The target is translation initiation factor IF-1 from a Candidatus Dojkabacteria bacterium, a small protein that helps bacterial ribosomes begin translation. Its site combines a short helix near the N-terminus with neighbouring strands and loops, and the binder is a 64-residue helical minibinder.

Target sequence: MPDVKSANELKTESVTVEGEVIDILPGLEYMVRIDYNGIQHDVKCYVSGKMRTHYIQLTKGDQVRVEISLYDINQGRITYRLTKRAMSQPPRRPKK

Starting binder sequence: QNNSEYSSETRIRILRRRLRSLERELRILEAQDDPSNAYSIIKTQLAILATEQFIAREEAKAAQ

A model of the two together, with the target as the first chain:
Amino acid sequence: MPDVKSANELKTESVTVEGEVIDILPGLEYMVRIDYNGIQHDVKCYVSGKMRTHYIQLTKGDQVRVEISLYDINQGRITYRLTKRAMSQPPRRPKK
Amino acid sequence: QNNSEYSSETRIRILRRRLRSLERELRILEAQDDPSNAYSIIKTQLAILATEQFIAREEAKAAQ
Repeated sequence: MPDVKSANELKTESVTVEGEVIDILPGLEYMVRIDYNGIQHDVKCYVSGKMRTHYIQLTKGDQVRVEISLYDINQGRITYRLTKRAMSQPPRRPKK
Repeated sequence: QNNSEYSSETRIRILRRRLRSLERELRILEAQDDPSNAYSIIKTQLAILATEQFIAREEAKAAQ
């Protein structure tokens, strides 16, 4: 059979799935509903550091990509917003 | 030159065997018709998806 190094390279420890933000939670967390190919599962997610540093904002109804650990499928990490919307703008000064 | 690394064909074969085992496990869980299996069913479904994603990446590398 394969040696230990090769077997470790083939392990799957997480999965990437798409879902919809269904609720906004305290502490920059979101509830995401996964409904893919008959799988229906709600996952509490935090936002990746890259998304925070790029000012990506999420609202209910946004489609997102989530990474879920197979060790705890009730927790996930949002890594990308799939909804094609303009990037968040810095606050503007009110005029008029 | 000839290293300990598996060929892409061998890696895909191992992953497809793992996929078949997961699919069998899912069928067994679903046939039991037991609500206490809900977590295991979702976890197995997600593991199947993760394995399919791994195979797709390996197939893309092999097409290089």

All structures and binding outcomes here come from computation, not from experiment.

In the starting model, the binder's first helix gathers Arg11, Ile14 and Leu15 around target Leu10, while Arg18 hydrogen-bonds to that leucine's backbone. The second helix runs from Tyr39, against target Ile73, through Leu46, Leu49 and Ala50, around target Val15, to Phe54, beside target Leu10 and Thr12. Each step makes several substitutions in the best design so far. Substitutions always refer to the binder.

Introduced into the starting binder, S4G+I14Q+R17P is a predicted setback for binding. Ile14 rests against target Leu10, whereas the polar Gln14 makes no lasting contact, and binder Arg18 loses its hydrogen bond. Positions 4 and 17 contribute little directly, but proline lacks the backbone NH that a helix needs, so Pro17 may share the blame.

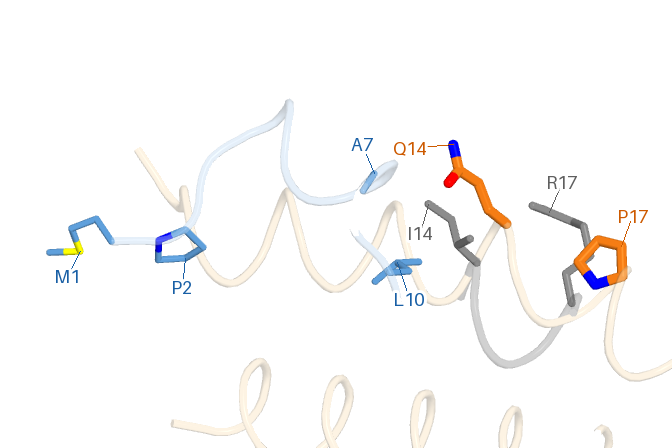
I14Q and R17P near target Ala7 and Leu10, with old side chains in gray, new ones in orange and target residues in blue. In every panel, a dashed line is a polar contact in that particular model; the text goes by what most predictions agree on, which may be fewer bonds.

The S4T+L15E variant shows reduced binding in the prediction. Binder Leu15 lies against target Leu10, but Glu15 only grazes target Thr12, and binder Ile14 and Arg18 also lose their hold on Leu10. Since position 4 hardly meets the target, the likelier cause is a charge placed in a hydrophobic cluster.

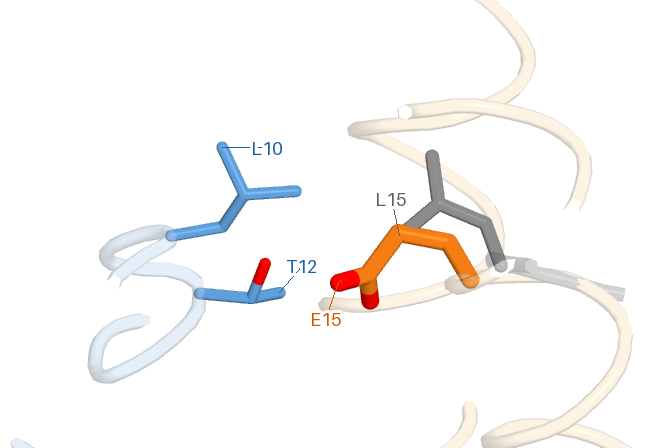
L15E beside target Leu10 and Thr12.

As a result of I42F+L46V, much of the predicted affinity is lost. In the second helix, Ile42 contacts target His41 and Ile73, and Leu46 bridges target Val15, Ile39 and Ile73. Enlarging one while shortening the other may spoil the fit, but the variant cannot be placed reliably on the target, so its contacts are unknown.

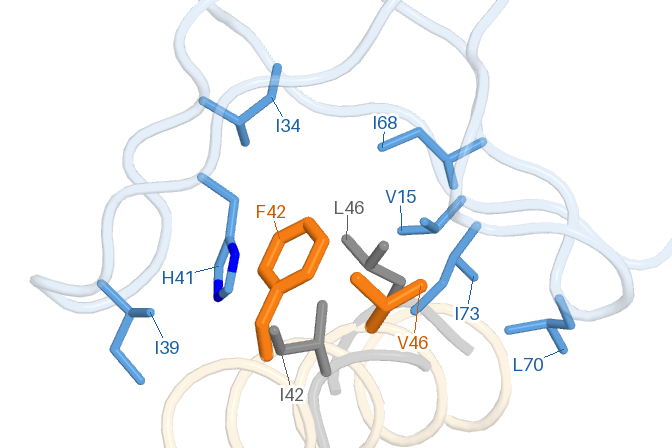
I42F and L46V among target Val15, Ile39, His41 and Ile73.

Set against the best design so far, R17Q+Y39R is computed to bind less well. Position 17 stays clear of the target with either residue. The ring of binder Tyr39 leans on target Ile73, while Arg39 merely brushes that residue and its neighbours Asp72 and Asn74. A flexible, charged chain is probably a poorer cover for isoleucine.

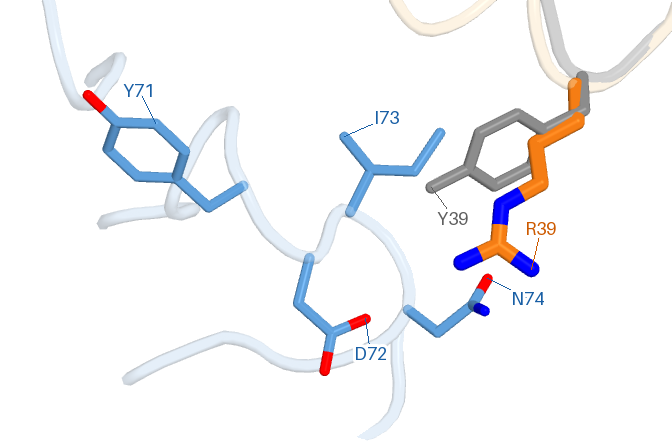
Y39R near target Asp72, Ile73 and Asn74.

L46F+Q53P is predicted to leave the binder far less able to bind, and no dependable complex emerges. The pair puts a bulky ring in the middle of the interface and removes Gln53, which hydrogen-bonds to the backbone of target Thr16. Proline may also distort the second helix, and these effects cannot be separated.

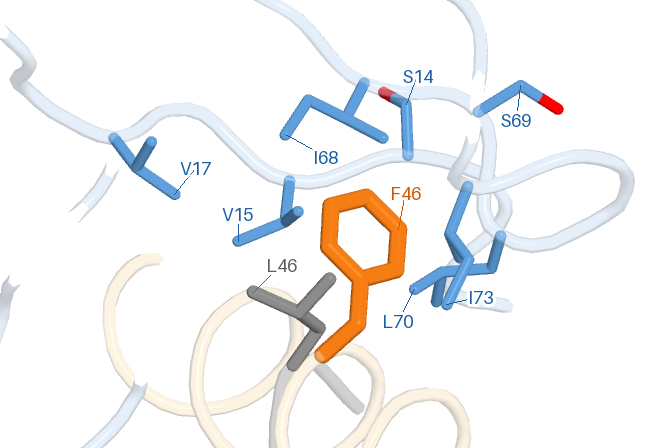
L46F near target Val15, Val17 and Ile73, with the variant laid onto the earlier design's pose.

K43M+F54Q is expected to weaken binding. Met43 keeps the contact that Lys43 makes with target Ile73 but loses its hydrogen bond to the backbone of target Leu70. Gln54 trades the ring's packing against target Glu9, Leu10 and Thr12 for hydrogen bonds to Thr12 and the Leu10 backbone. The new bonds apparently do not repay the combined losses, and the starting design stays.

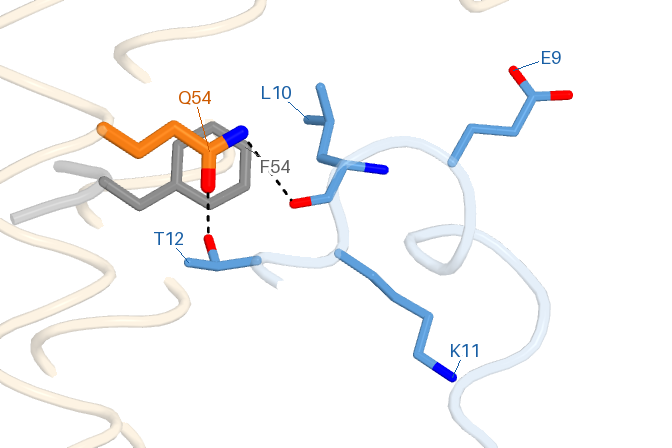
F54Q beside target Glu9, Leu10 and Thr12.

Introducing E5P+A50G+F54D brings a predicted improvement in binding. Loop position 5 has no lasting contact before or after. Gly50 gives up alanine's packing against target Thr12 and Val15, while Asp54 both touches Thr12 and hydrogen-bonds to it. Binder Ala47 now reaches target Leu70 and Gln53 settles against target Thr16, although Lys43 loses its hydrogen bond. Removing a methyl group may let the helix sit closer, but no single substitution can be credited. All three are carried forward.

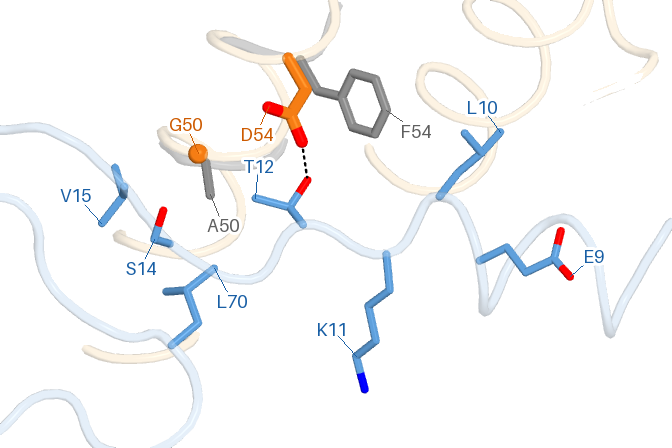
A50G and F54D near target Leu10, Thr12 and Val15.

The N2F+I14V variant shows essentially unchanged binding in the model. Position 2 remains away from the target, and Val14 touches target Leu10 as Ile14 does. A smaller hydrophobic residue seems adequate here, even with the loss of a hydrogen bond from binder Arg18 to the backbone of target Ala7. Neither substitution is kept.

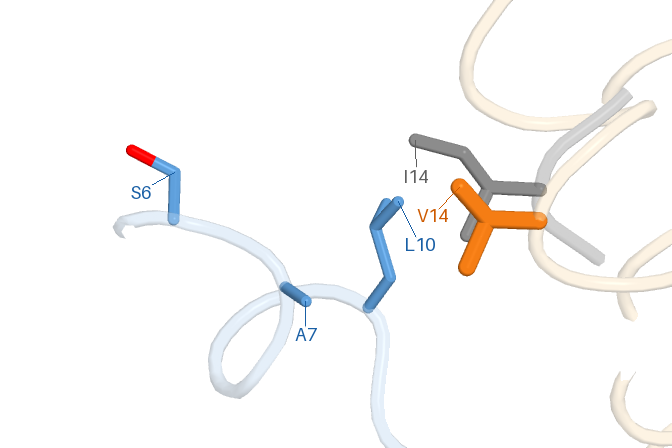
I14V near target Ser6, Ala7 and Leu10.

With I42L+D54H, predicted affinity is gained. Leu42 retains the contacts of Ile42 with target His41 and Ile73 and adds target Ile39. His54 keeps a hydrogen bond to target Thr12 and also reaches Leu10, plausibly because its ring offers both polar atoms and a flat packing surface. Elsewhere, binder Leu15 engages Leu10, Gln45 shifts from target Ile39 to Asn37, and Ala47 leaves target Leu70. Either substitution could drive the gain, and both join the best design so far.

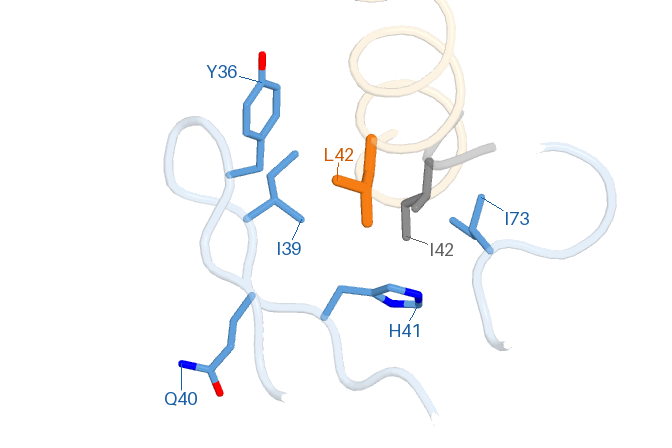
I42L among target Ile39, His41 and Ile73.

Compared with that design, L15Q+A38K+L49I has far inferior predicted binding. Ile49 preserves the contacts of Leu49 with target Val15 and Tyr36, and position 38 gives up only a faint touch on target Ile39. Gln15, however, leaves target Leu10, as do binder Arg11 and Ile14, while Tyr6 leaves target Ser6. This suggests that the first helix loosens when position 15 turns polar.

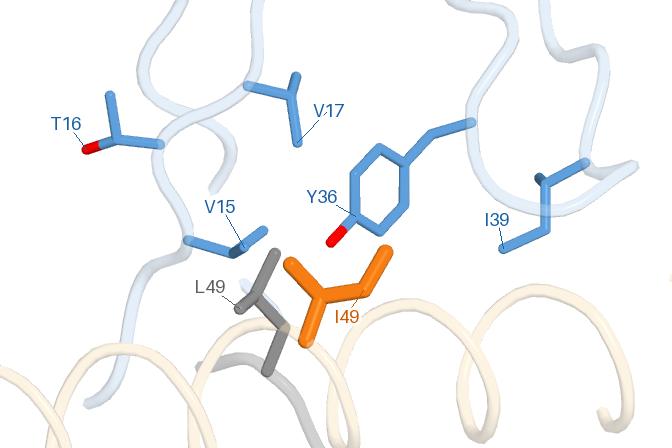
L49I beside target Val15, Val17 and Tyr36.

The L15Y+Q45S variant is modelled as much less able to bind. Tyr15 still meets target Leu10, and the short Ser45 keeps target Tyr36 but not Asn37. Binder Arg18 and His54 both lose their hydrogen bonds, and His54 comes away from Leu10. The larger tyrosine may crowd this corner, though the shortened side chain at 45 could also matter.

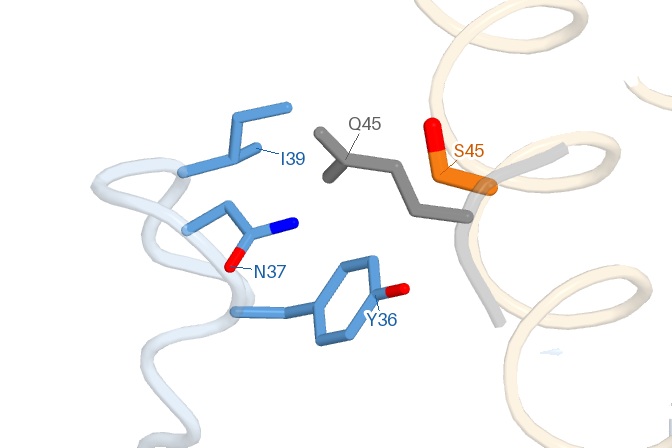
Q45S near target Tyr36, Asn37 and Ile39.

R18V+K43W is expected to leave binding about as it is. Val18 cannot make the hydrogen bond from Arg18 to the target Leu10 backbone, while Trp43 stays against target Ile73 and adds a bond to the target Leu70 backbone. Binder Leu15, Leu42 and Gln45 also shed contacts. Gains and losses may cancel, and the pair is not adopted.

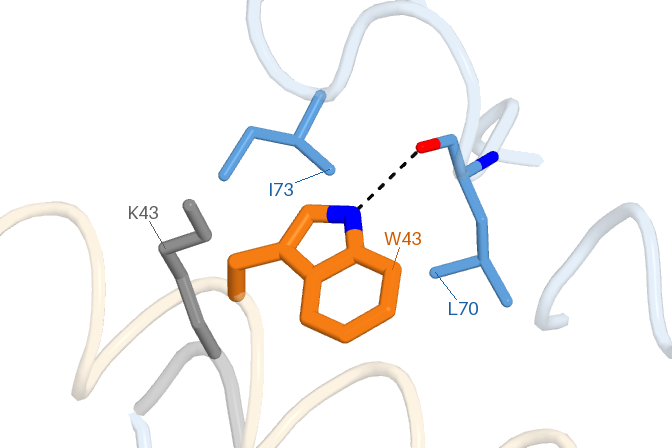
K43W beside target Leu70 and Ile73.

In this binder, G50A+H54A is a large predicted setback. Ala50 regains contact with target Val15, but Ala54 only skims the loop where His54 packs against target Leu10 and hydrogen-bonds to Thr12. Binder Arg18 loses its bond too, and a new one from Arg57 to the target Lys11 backbone does not compensate. Losing histidine is a plausible cause, although the restored methyl at 50 may contribute.

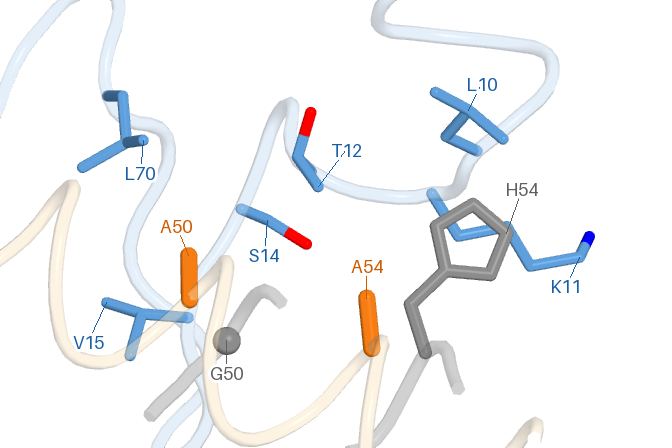
G50A and H54A near target Leu10, Thr12 and Val15.

The K43P+L46F variant shows reduced binding by prediction. Pro43 still touches target Ile73, and Phe46 adds target His41 and Ile68 to the Val15, Tyr36 and Ile73 contacts of Leu46. Yet binder Tyr39, Leu15 and Gln45 each lose a partner, so a broader contact at one position need not help overall. Both trials of Phe46 include a helical proline, which leaves the ring's own effect uncertain.

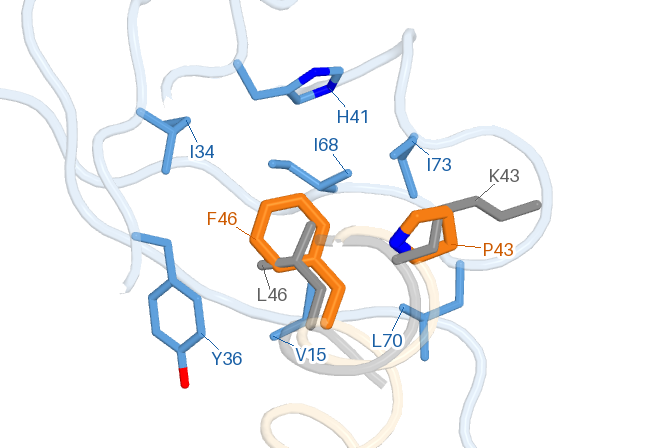
K43P and L46F near target Val15, Tyr36, His41, Ile68 and Ile73.

With P5I+Y39F, computed affinity is neither gained nor lost. Loop position 5 forfeits only a glancing contact with target Ser6, and Phe39 covers target Ile73 as Tyr39 does. The ring, rather than its hydroxyl, seems to be the useful part. The best design so far is retained.

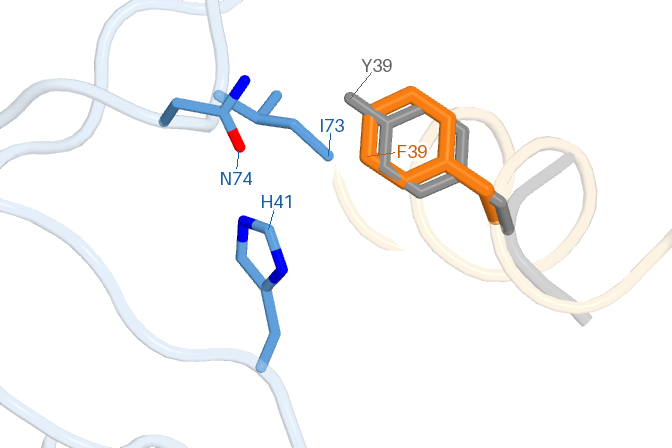
Y39F near target His41, Ile73 and Asn74.

Measured against the same design by computation, Q45L+L49A+G50D binds far less well, with no trustworthy arrangement on the target. Binder Gln45 normally meets target Tyr36 and Asn37, and Leu49 covers target Val15 and Tyr36. Alanine would remove much of that cover, and Asp50 would bring a charge close to Val15, but these explanations remain conjecture.

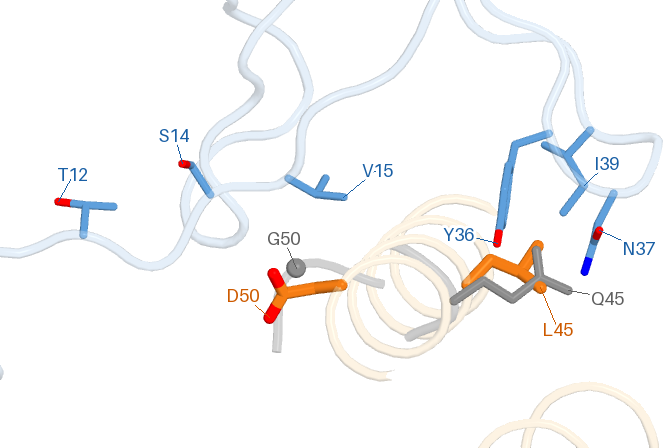
Q45L and G50D near target Thr12, Val15, Tyr36 and Asn37.

Y39E+Q45E+H54Q is predicted to leave the binder much less able to engage the target. Glu39 scarcely reaches target Ile73, and Glu45 keeps target Tyr36 but drops Asn37. Gln54 preserves the hydrogen bond to target Thr12 without histidine's packing against Leu10 and Thr12. Contact thins along the whole second helix, so the cost may be shared.

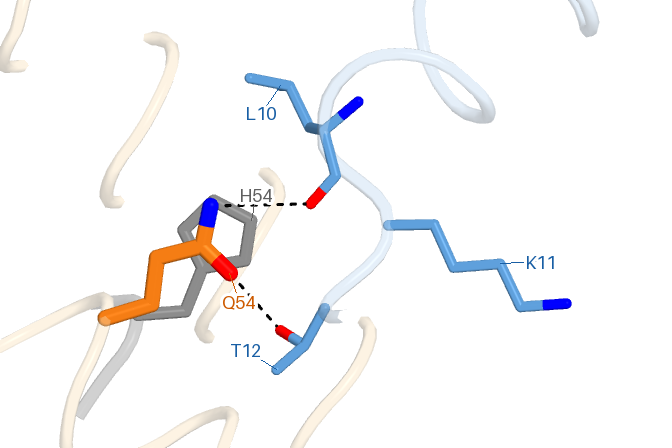
H54Q beside target Leu10, Lys11 and Thr12.

The best design overall comes from the I42L+D54H step and differs from the start by E5P+I42L+A50G+F54H. It is predicted to bind better than the starting design, and its interface is modelled with confidence.

Final binder sequence: QNNSPYSSETRIRILRRRLRSLERELRILEAQDDPSNAYSILKTQLAILGTEQHIAREEAKAAQ

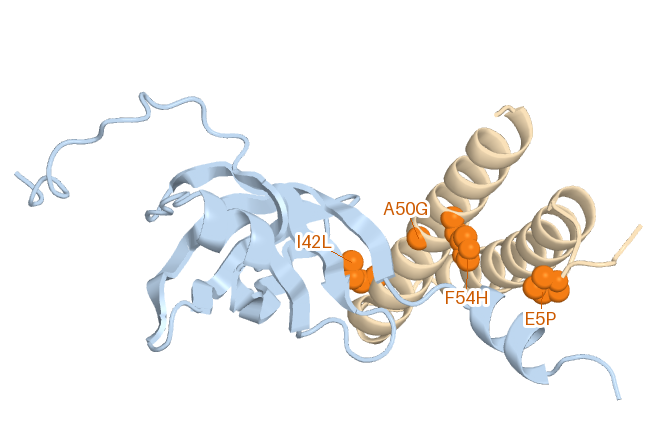
The final complex, with the target in pale blue, the binder in pale orange and side chains that differ from the start as orange spheres.

For this target, the predictions favor hydrophobic cover over Leu10, Val15 and Ile73, with hydrogen bonds at the edges. Around target Leu10, they favor an aliphatic residue at binder position 14, either isoleucine or valine, and leucine at 15. Across target Val15, Tyr36, Ile39 and Ile73, they favor leucines at binder positions 42, 46 and 49, with glycine at 50 and an aromatic ring, tyrosine or phenylalanine, at 39.

At the edges, the favored design uses binder Gln45 against target Tyr36 and Asn37, Gln53 to bond to the target Thr16 backbone, and His54 to combine packing against target Leu10 with a bond to Thr12. Loop positions 2 and 5 look tolerant, and Arg18 appears dispensable when Trp43 is present.

The predictions discourage polar replacements at 14 and 15, charge at 39, smaller side chains at 46 and 49, alanine at 54, and proline within either helix. Because every substitution is tested alongside others, these preferences are inferences from combinations.